Designing a minibinder against p094

How can a small helical protein grip a surface that is both greasy and charged? This site on p094 mixes broad tryptophan rings, which generally favor burial, with arginines, lysines and aspartates, which need water or polar partners. A 78-residue binder has to accommodate both.

Target sequence: MTAKKLTWSEELVGRKLPKDSPYIDQIMAGFVRADGTFCGRMEPIDRWLRPAWKKCRRAGWVKSSGIGFGKNAVIYFLTESGEAEAKAAKDRVAAVREARAQWSRDWQEAWRQKQEAA

Starting binder: QEFSFSEDFKDAEEFVQYIYSNISDDELYDYLYDMSLEELEELMEKLEEPPESEKELPRAINAIFQVDDMIQYKKAEQ

Modelled complex:
């Protein structure tokens, strides 16, 4: 069995491209402000987020405020269990973001060195 | 089966040039979401060709991440 071959960019950097955070983590992290306090959020409108959003609701992490005007723009807040999960999700999202930023820096540096050697 | 990237582009190379010149993250995502896995893999191969200048690097790496993310998403939908 051969190992999965690295792409050209992965060969340049010497390691695999870090995968993004799961959508559940991205949704839950969005309820946490930069200072660590919690905020209300509307249901995600992007169609690719809907399955993950349903999971967040089924897990009991978010609950509807019941507030709506006209088009019924409903705001959701974290439940107590949702607050713990959202903080953990934000930490995981931040770690992945930093790993991807470092991979990007390494890739750009490697590209520059290859251009100088040519 | 032949591939088409949309009514806007003839092939992956033309789309990569558009990516390098002027595209927002949201616009890129909209194009990628409608592409097949095979089209996304073709696009990835073109994106991994070295850009011509350092100016293009931020857009190139951003596109590589977004295309890879969409490939993983489409594989997980099964």
């Amino acid at each position: 069995m051969t190992a999965k071959k690295l792409t050209w960019s992965e060969e340049l950097v010497g390691r695999k491209l870090p995968k993004d955070s799961p959508y559940i983590d991205q949704i839950m992290a969005g309820f946490v402000r930069a200072d660590g306090t919690f905020c209300g959020r509307m249901e995600p409108i992007d169609r690719w987020l809907r399955p993950a959003w349903k999971k967040c609701r089924r897990a009991g992490w978010v609950k509807s405020s019941g507030i709506g005007f006209g088009k019924n723009a409903v705001i959701y807040f974290l439940t107590e269990s949702g607050e713990a999960e959202a903080k953990a999700a934000k930490d995981r999202v931040a770690a992945v973001r930093e790993a991807r930023a470092q991979w990007s820096r390494d890739w750009q540096e490697a590209w520059r060195q290859k251009q100088e050697a040519a | 089966q032949e591939f088409s990237f949309s009514e806007d582009f003839k092939d992956a190379e033309e789309f990569v040039q558009y990516i390098y010149s002027n595209i927002s993250d949201d616009e890129l995502y909209d194009y990628l979401y409608d592409m097949s896995l095979e089209e996304l893999e073709e696009l990835m191969e073109k994106l991994e060709e070295p850009p011509e200048s350092e100016k293009e690097l931020p857009r190139a790496i951003n596109a590589i991440f977004q295309v890879d993310d969409m490939i993983q998403y489409k594989k997980a939908e099964q």

Nothing here is measured: the structures are computed, and each change in binding reflects how a model judges the predicted interface. Every candidate edits the binder and is compared with the current lead, initially the starting design.

Problem: What follows from E48N+F65Y, in the binder's third and fourth helices?

Solution: Predicted affinity falls sharply. E48 hydrogen-bonds to target T7, and F65 rests against target L17, R100 and W103. The candidate has no reliable placement, so neither the lost charge nor the added hydroxyl can be singled out.

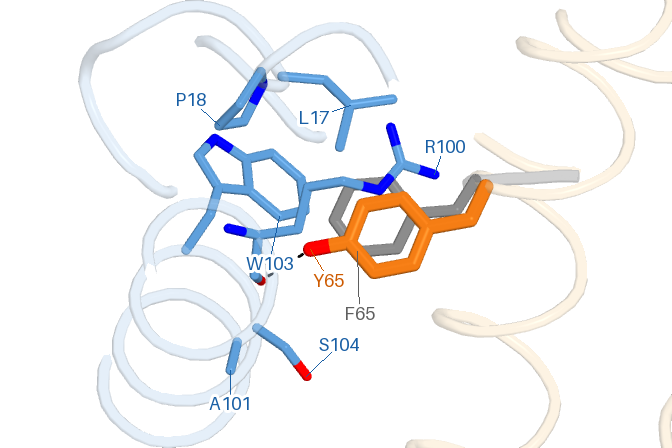
F65Y near target L17, R100 and W103, with the old side chain gray, the new one orange and target residues blue. In every panel, a dashed line is a polar contact in that particular model; the text counts only contacts that most of the models share.

Problem: How does E48L+L57F fare?

Solution: Predicted affinity falls. Leucine cannot make E48's side-chain hydrogen bond, and phenylalanine adds bulk where fourth-helix L57 meets target W107, Q108 and W111. Either could matter, but the modelled arrangement is too uncertain to tell.

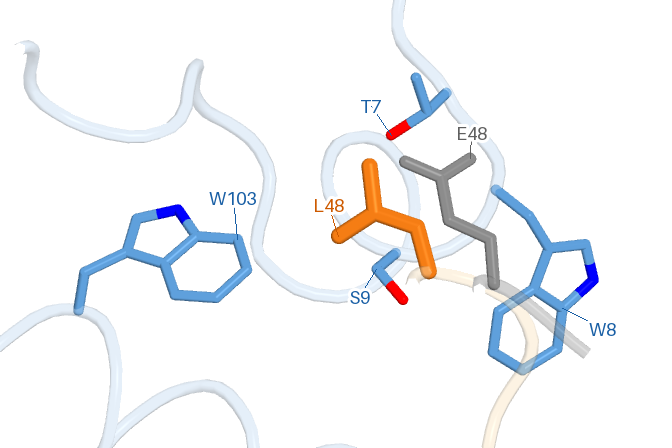
E48L beside target T7, W8, S9 and W103.

Problem: What does I61L do in the fourth helix?

Solution: Predicted affinity holds steady. Leucine keeps isoleucine's contacts with target W103, S104 and W107 and also reaches Q108. Either greasy shape seems acceptable, and the lead stays.

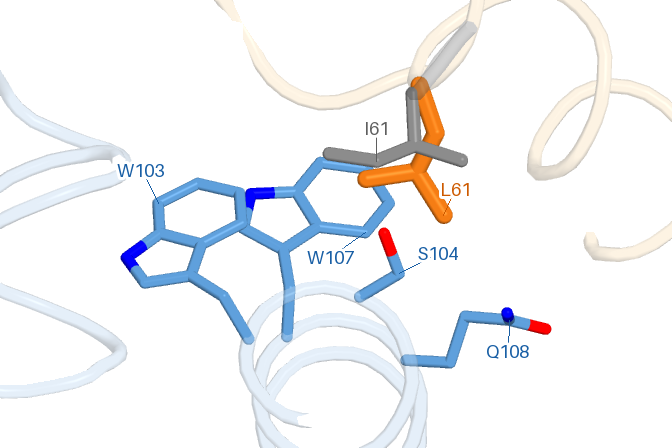
I61L among target W103, S104, W107 and Q108.

Problem: And I61R at the same position?

Solution: Predicted affinity falls steeply, and no dependable complex emerges. Since leucine is tolerated, the likely trouble is forcing a long, charged side chain against the target's tryptophans.

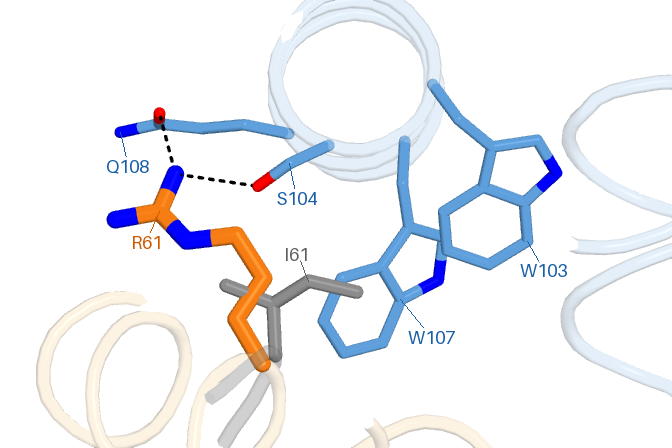
I61R with target W103, S104, W107 and Q108.

Problem: What comes of P51V+Y73F, in a loop and the fourth helix?

Solution: Predicted affinity hardly moves. Binder position 51 trades packing on target W107 for a backbone hydrogen bond to W111. F73 lies against target Y23 as the tyrosine does, suggesting the hydroxyl matters little at this stage. Neither edit is kept.

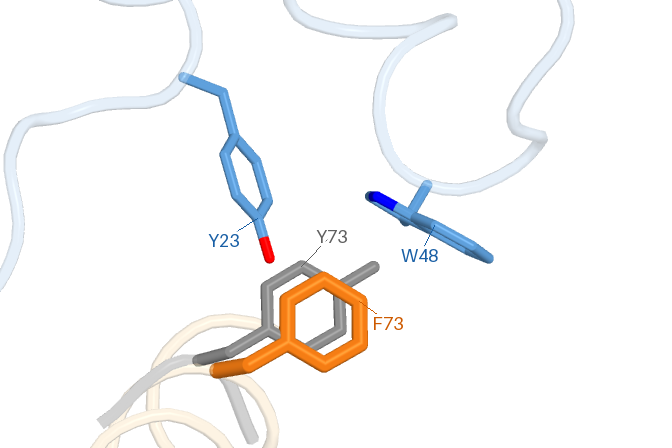
Y73F near target Y23 and W48.

Problem: What happens with D26Y in the second helix?

Solution: Predicted affinity rises. The aspartate has no consistent partner, whereas tyrosine packs against target D46 and W48, and binder D30 gains a backbone hydrogen bond to target R47. The ring plausibly covers more of this patch. This becomes the current lead.

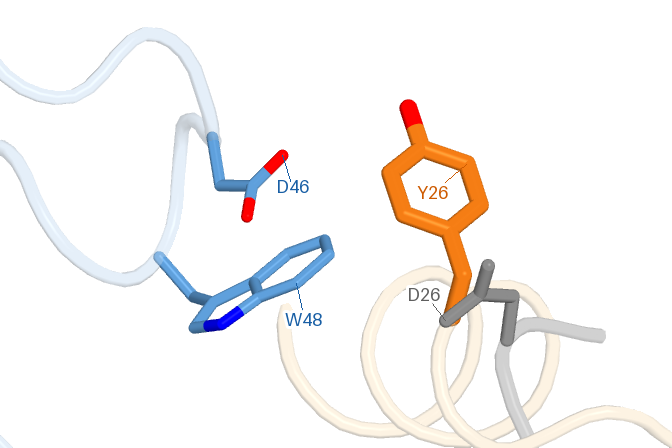
D26Y beside target D46 and W48.

Problem: What is the effect of E54K+L57A in the fourth helix?

Solution: Predicted affinity falls a long way, leaving no trustworthy pose. Lysine reverses the charge that pairs with target R112, while alanine removes most of the side chain lying on target W107 and W111. Both are plausible costs, but they are not separated.

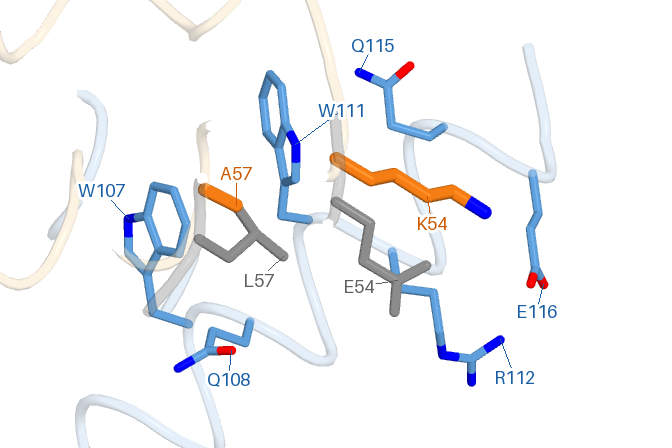
E54K+L57A near target W107, Q108, W111 and R112.

Problem: Where does E39D, in the third helix, leave the design?

Solution: Predicted affinity rises, and the edit joins the lead. Neither acid touches the target consistently, so the contacts do not explain the gain.

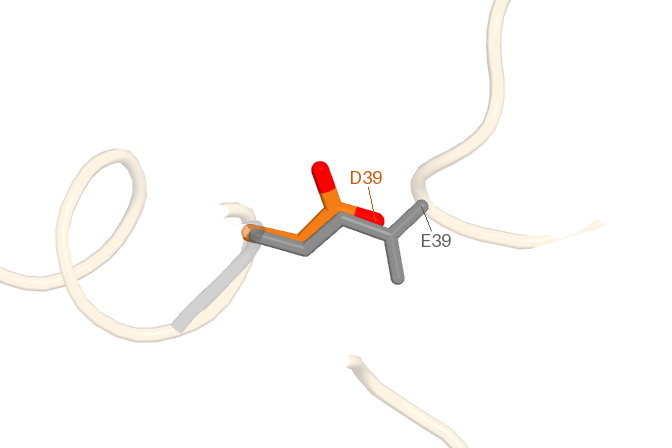
E39D, with no target residue close enough to be drawn.

Problem: How does the binder respond to E48N+A60L?

Solution: Predicted affinity falls. N48 hydrogen-bonds to target T7 and S9, and fourth-helix L60 presses on target W107, which alanine only grazes. Amid other rearrangements, however, binder L57 loses target Q108 and binder I61 loses target W103. Local gains may come at the neighbors' expense.

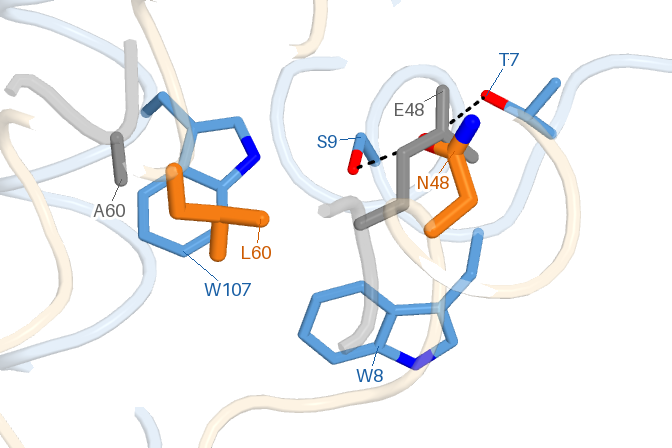
E48N+A60L with target T7, W8, S9 and W107.

Problem: What about Y29K+D68E, in the second and fourth helices?

Solution: Predicted affinity rises, and both edits carry forward. K29 packs on target W48 as tyrosine does, presumably through its hydrocarbon stem. E68 stays against target L17 but lacks D68's salt bridge to target K19. These contacts reveal no clear source for the gain.

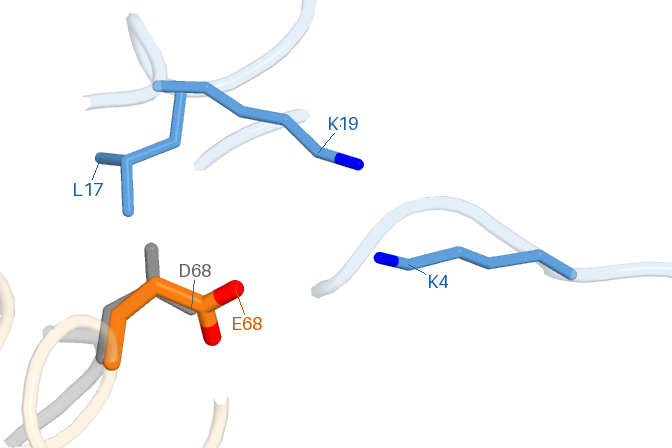
D68E near target K4, L17 and K19.

Problem: What results from D34S+A76R, on those same two helices?

Solution: Predicted affinity is essentially unchanged. Serine swaps a salt bridge to target R47 for a hydrogen bond. Arginine, replacing an alanine that only brushes target K55, hydrogen-bonds to target S21 and makes a backbone hydrogen bond with K55. Loss and gain may cancel, and the lead stands.

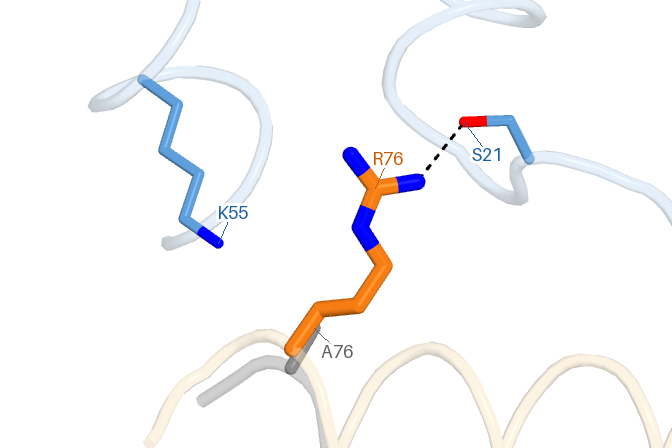
A76R beside target S21 and K55.

Problem: What does D30E+M70F bring to these helices?

Solution: Predicted affinity falls. E30 keeps the salt bridge to target R47 but not the backbone hydrogen bond, and F70 leaves methionine's partner, target Y23. Both now touch target W48, perhaps crowding it: binder Y73 loses hydrogen bonds to the backbone of target W48 and A52, and binder Y26 loses target D46.

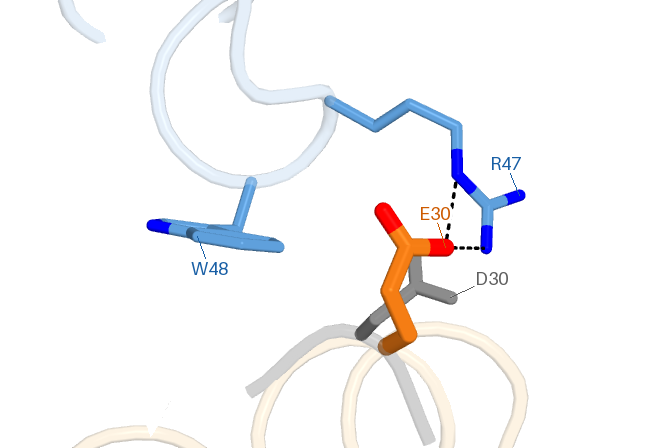
D30E next to target R47 and W48.

Problem: What does E48L do alone?

Solution: Predicted affinity falls heavily. Leucine still touches target T7, but binder Y26, M70 and Y73 lose contact with target D46, Y23 and P51, respectively. The damage appears to spread beyond the edited position.

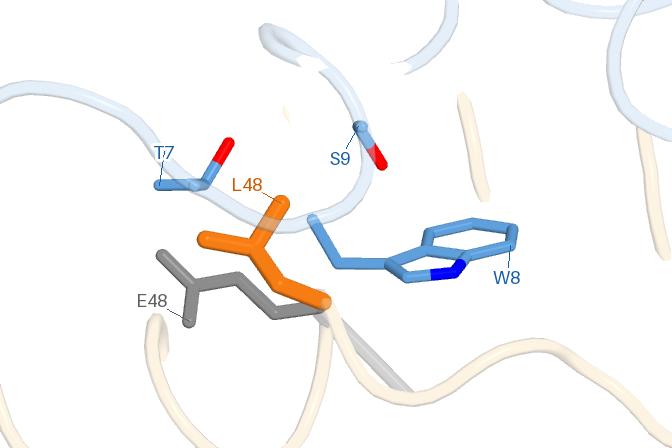
E48L near target T7, W8 and S9.

Problem: And E48L+Y73D?

Solution: Predicted affinity rises, making this the current lead. The binder shifts, and L48 meets target W103 instead of T7. Where Y73 spans target Y23, W48, P51 and A52, the small D73 hydrogen-bonds to target S21 and touches Y23. Adding Y73D thus reverses the outcome of E48L, perhaps by permitting a pose that gives leucine a greasy partner. Y73D is not tested alone.

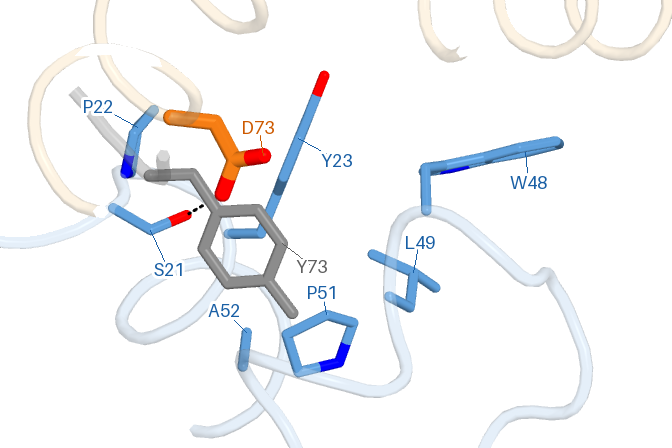
Y73D among target S21, Y23, W48, P51 and A52.

Problem: What follows from Y33D in the second helix?

Solution: Predicted affinity falls sharply. Aspartate forms a salt bridge with target R47, but the ring that lies on R47 and W48 is gone. The binder moves, D30 loses its backbone hydrogen bond to that arginine and D34 its salt bridge, and L48 leaves target W103. An ion pair apparently cannot replace this packing.

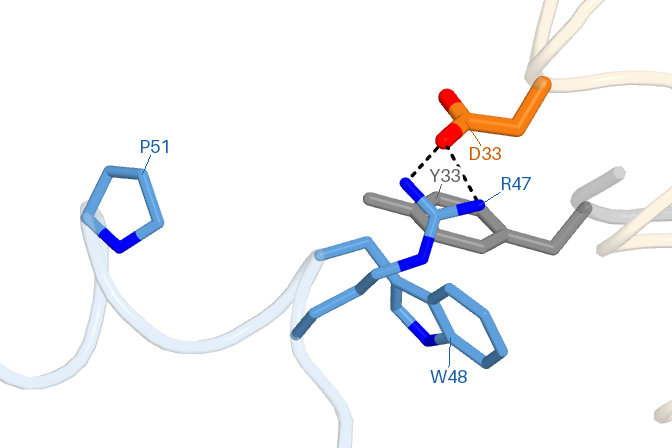
Y33D beside target R47, W48 and P51.

Problem: How does P50M+I64Y, in the loop and fourth helix, compare?

Solution: Predicted affinity stays about level. M50 loses proline's contact with target K114, and Y64 touches target W103 but not isoleucine's other partner, W107. Binder L48 picks up W107 as binder A60 and P51 lose it. The larger side chains seem merely to redistribute packing, and neither is kept.

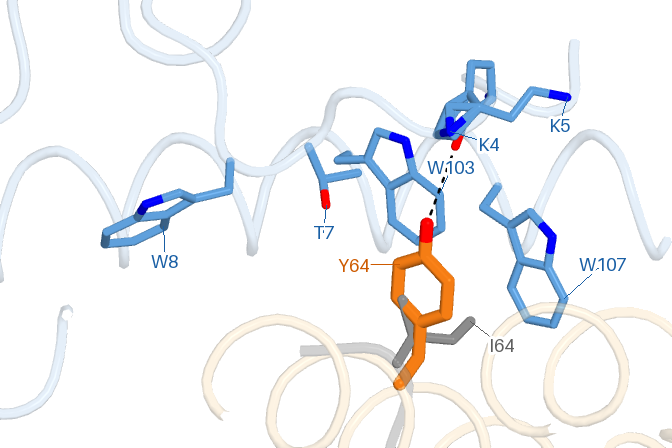
I64Y near target W8, W103 and W107.

The best design overall carries D26Y+Y29K+E39D+E48L+D68E+Y73D. Its predicted affinity is far above the start's, and its interface is modelled with confidence.

Final binder: QEFSFSEDFKDAEEFVQYIYSNISDYELKDYLYDMSLEDLEELMEKLLEPPESEKELPRAINAIFQVEDMIQDKKAEQ

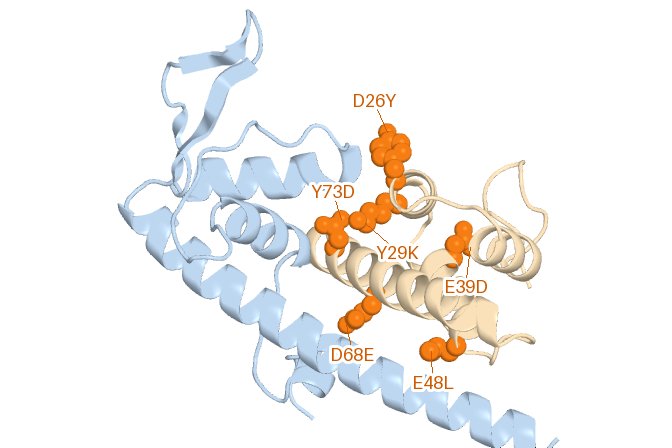
The final complex, with the target pale blue, the binder pale orange and side chains that differ from the start as orange spheres.

So what does this target want? The predictions favor covering its W103, W107 and W111 with nonpolar binder side chains: L57, A60, I61, I64 and F65, helped by P51. Position 61 takes isoleucine or leucine. At target R47 and W48, they favor aromatic rings at binder positions 26 and 33, with K29 and M70 alongside.

Around these patches, the favored design pairs binder acids with target bases: D30 and D34 with R47, E54 with R112, and E68 and D69 with R100, though none of these pairs is tested alone. Binder L48 is favored only in company with the small, polar D73.

The predictions argue against arginine at binder position 61, aspartate at 33, and combining a charge reversal at 54 with a trimmed 57. They also caution against adding a contact that costs the neighboring residues theirs.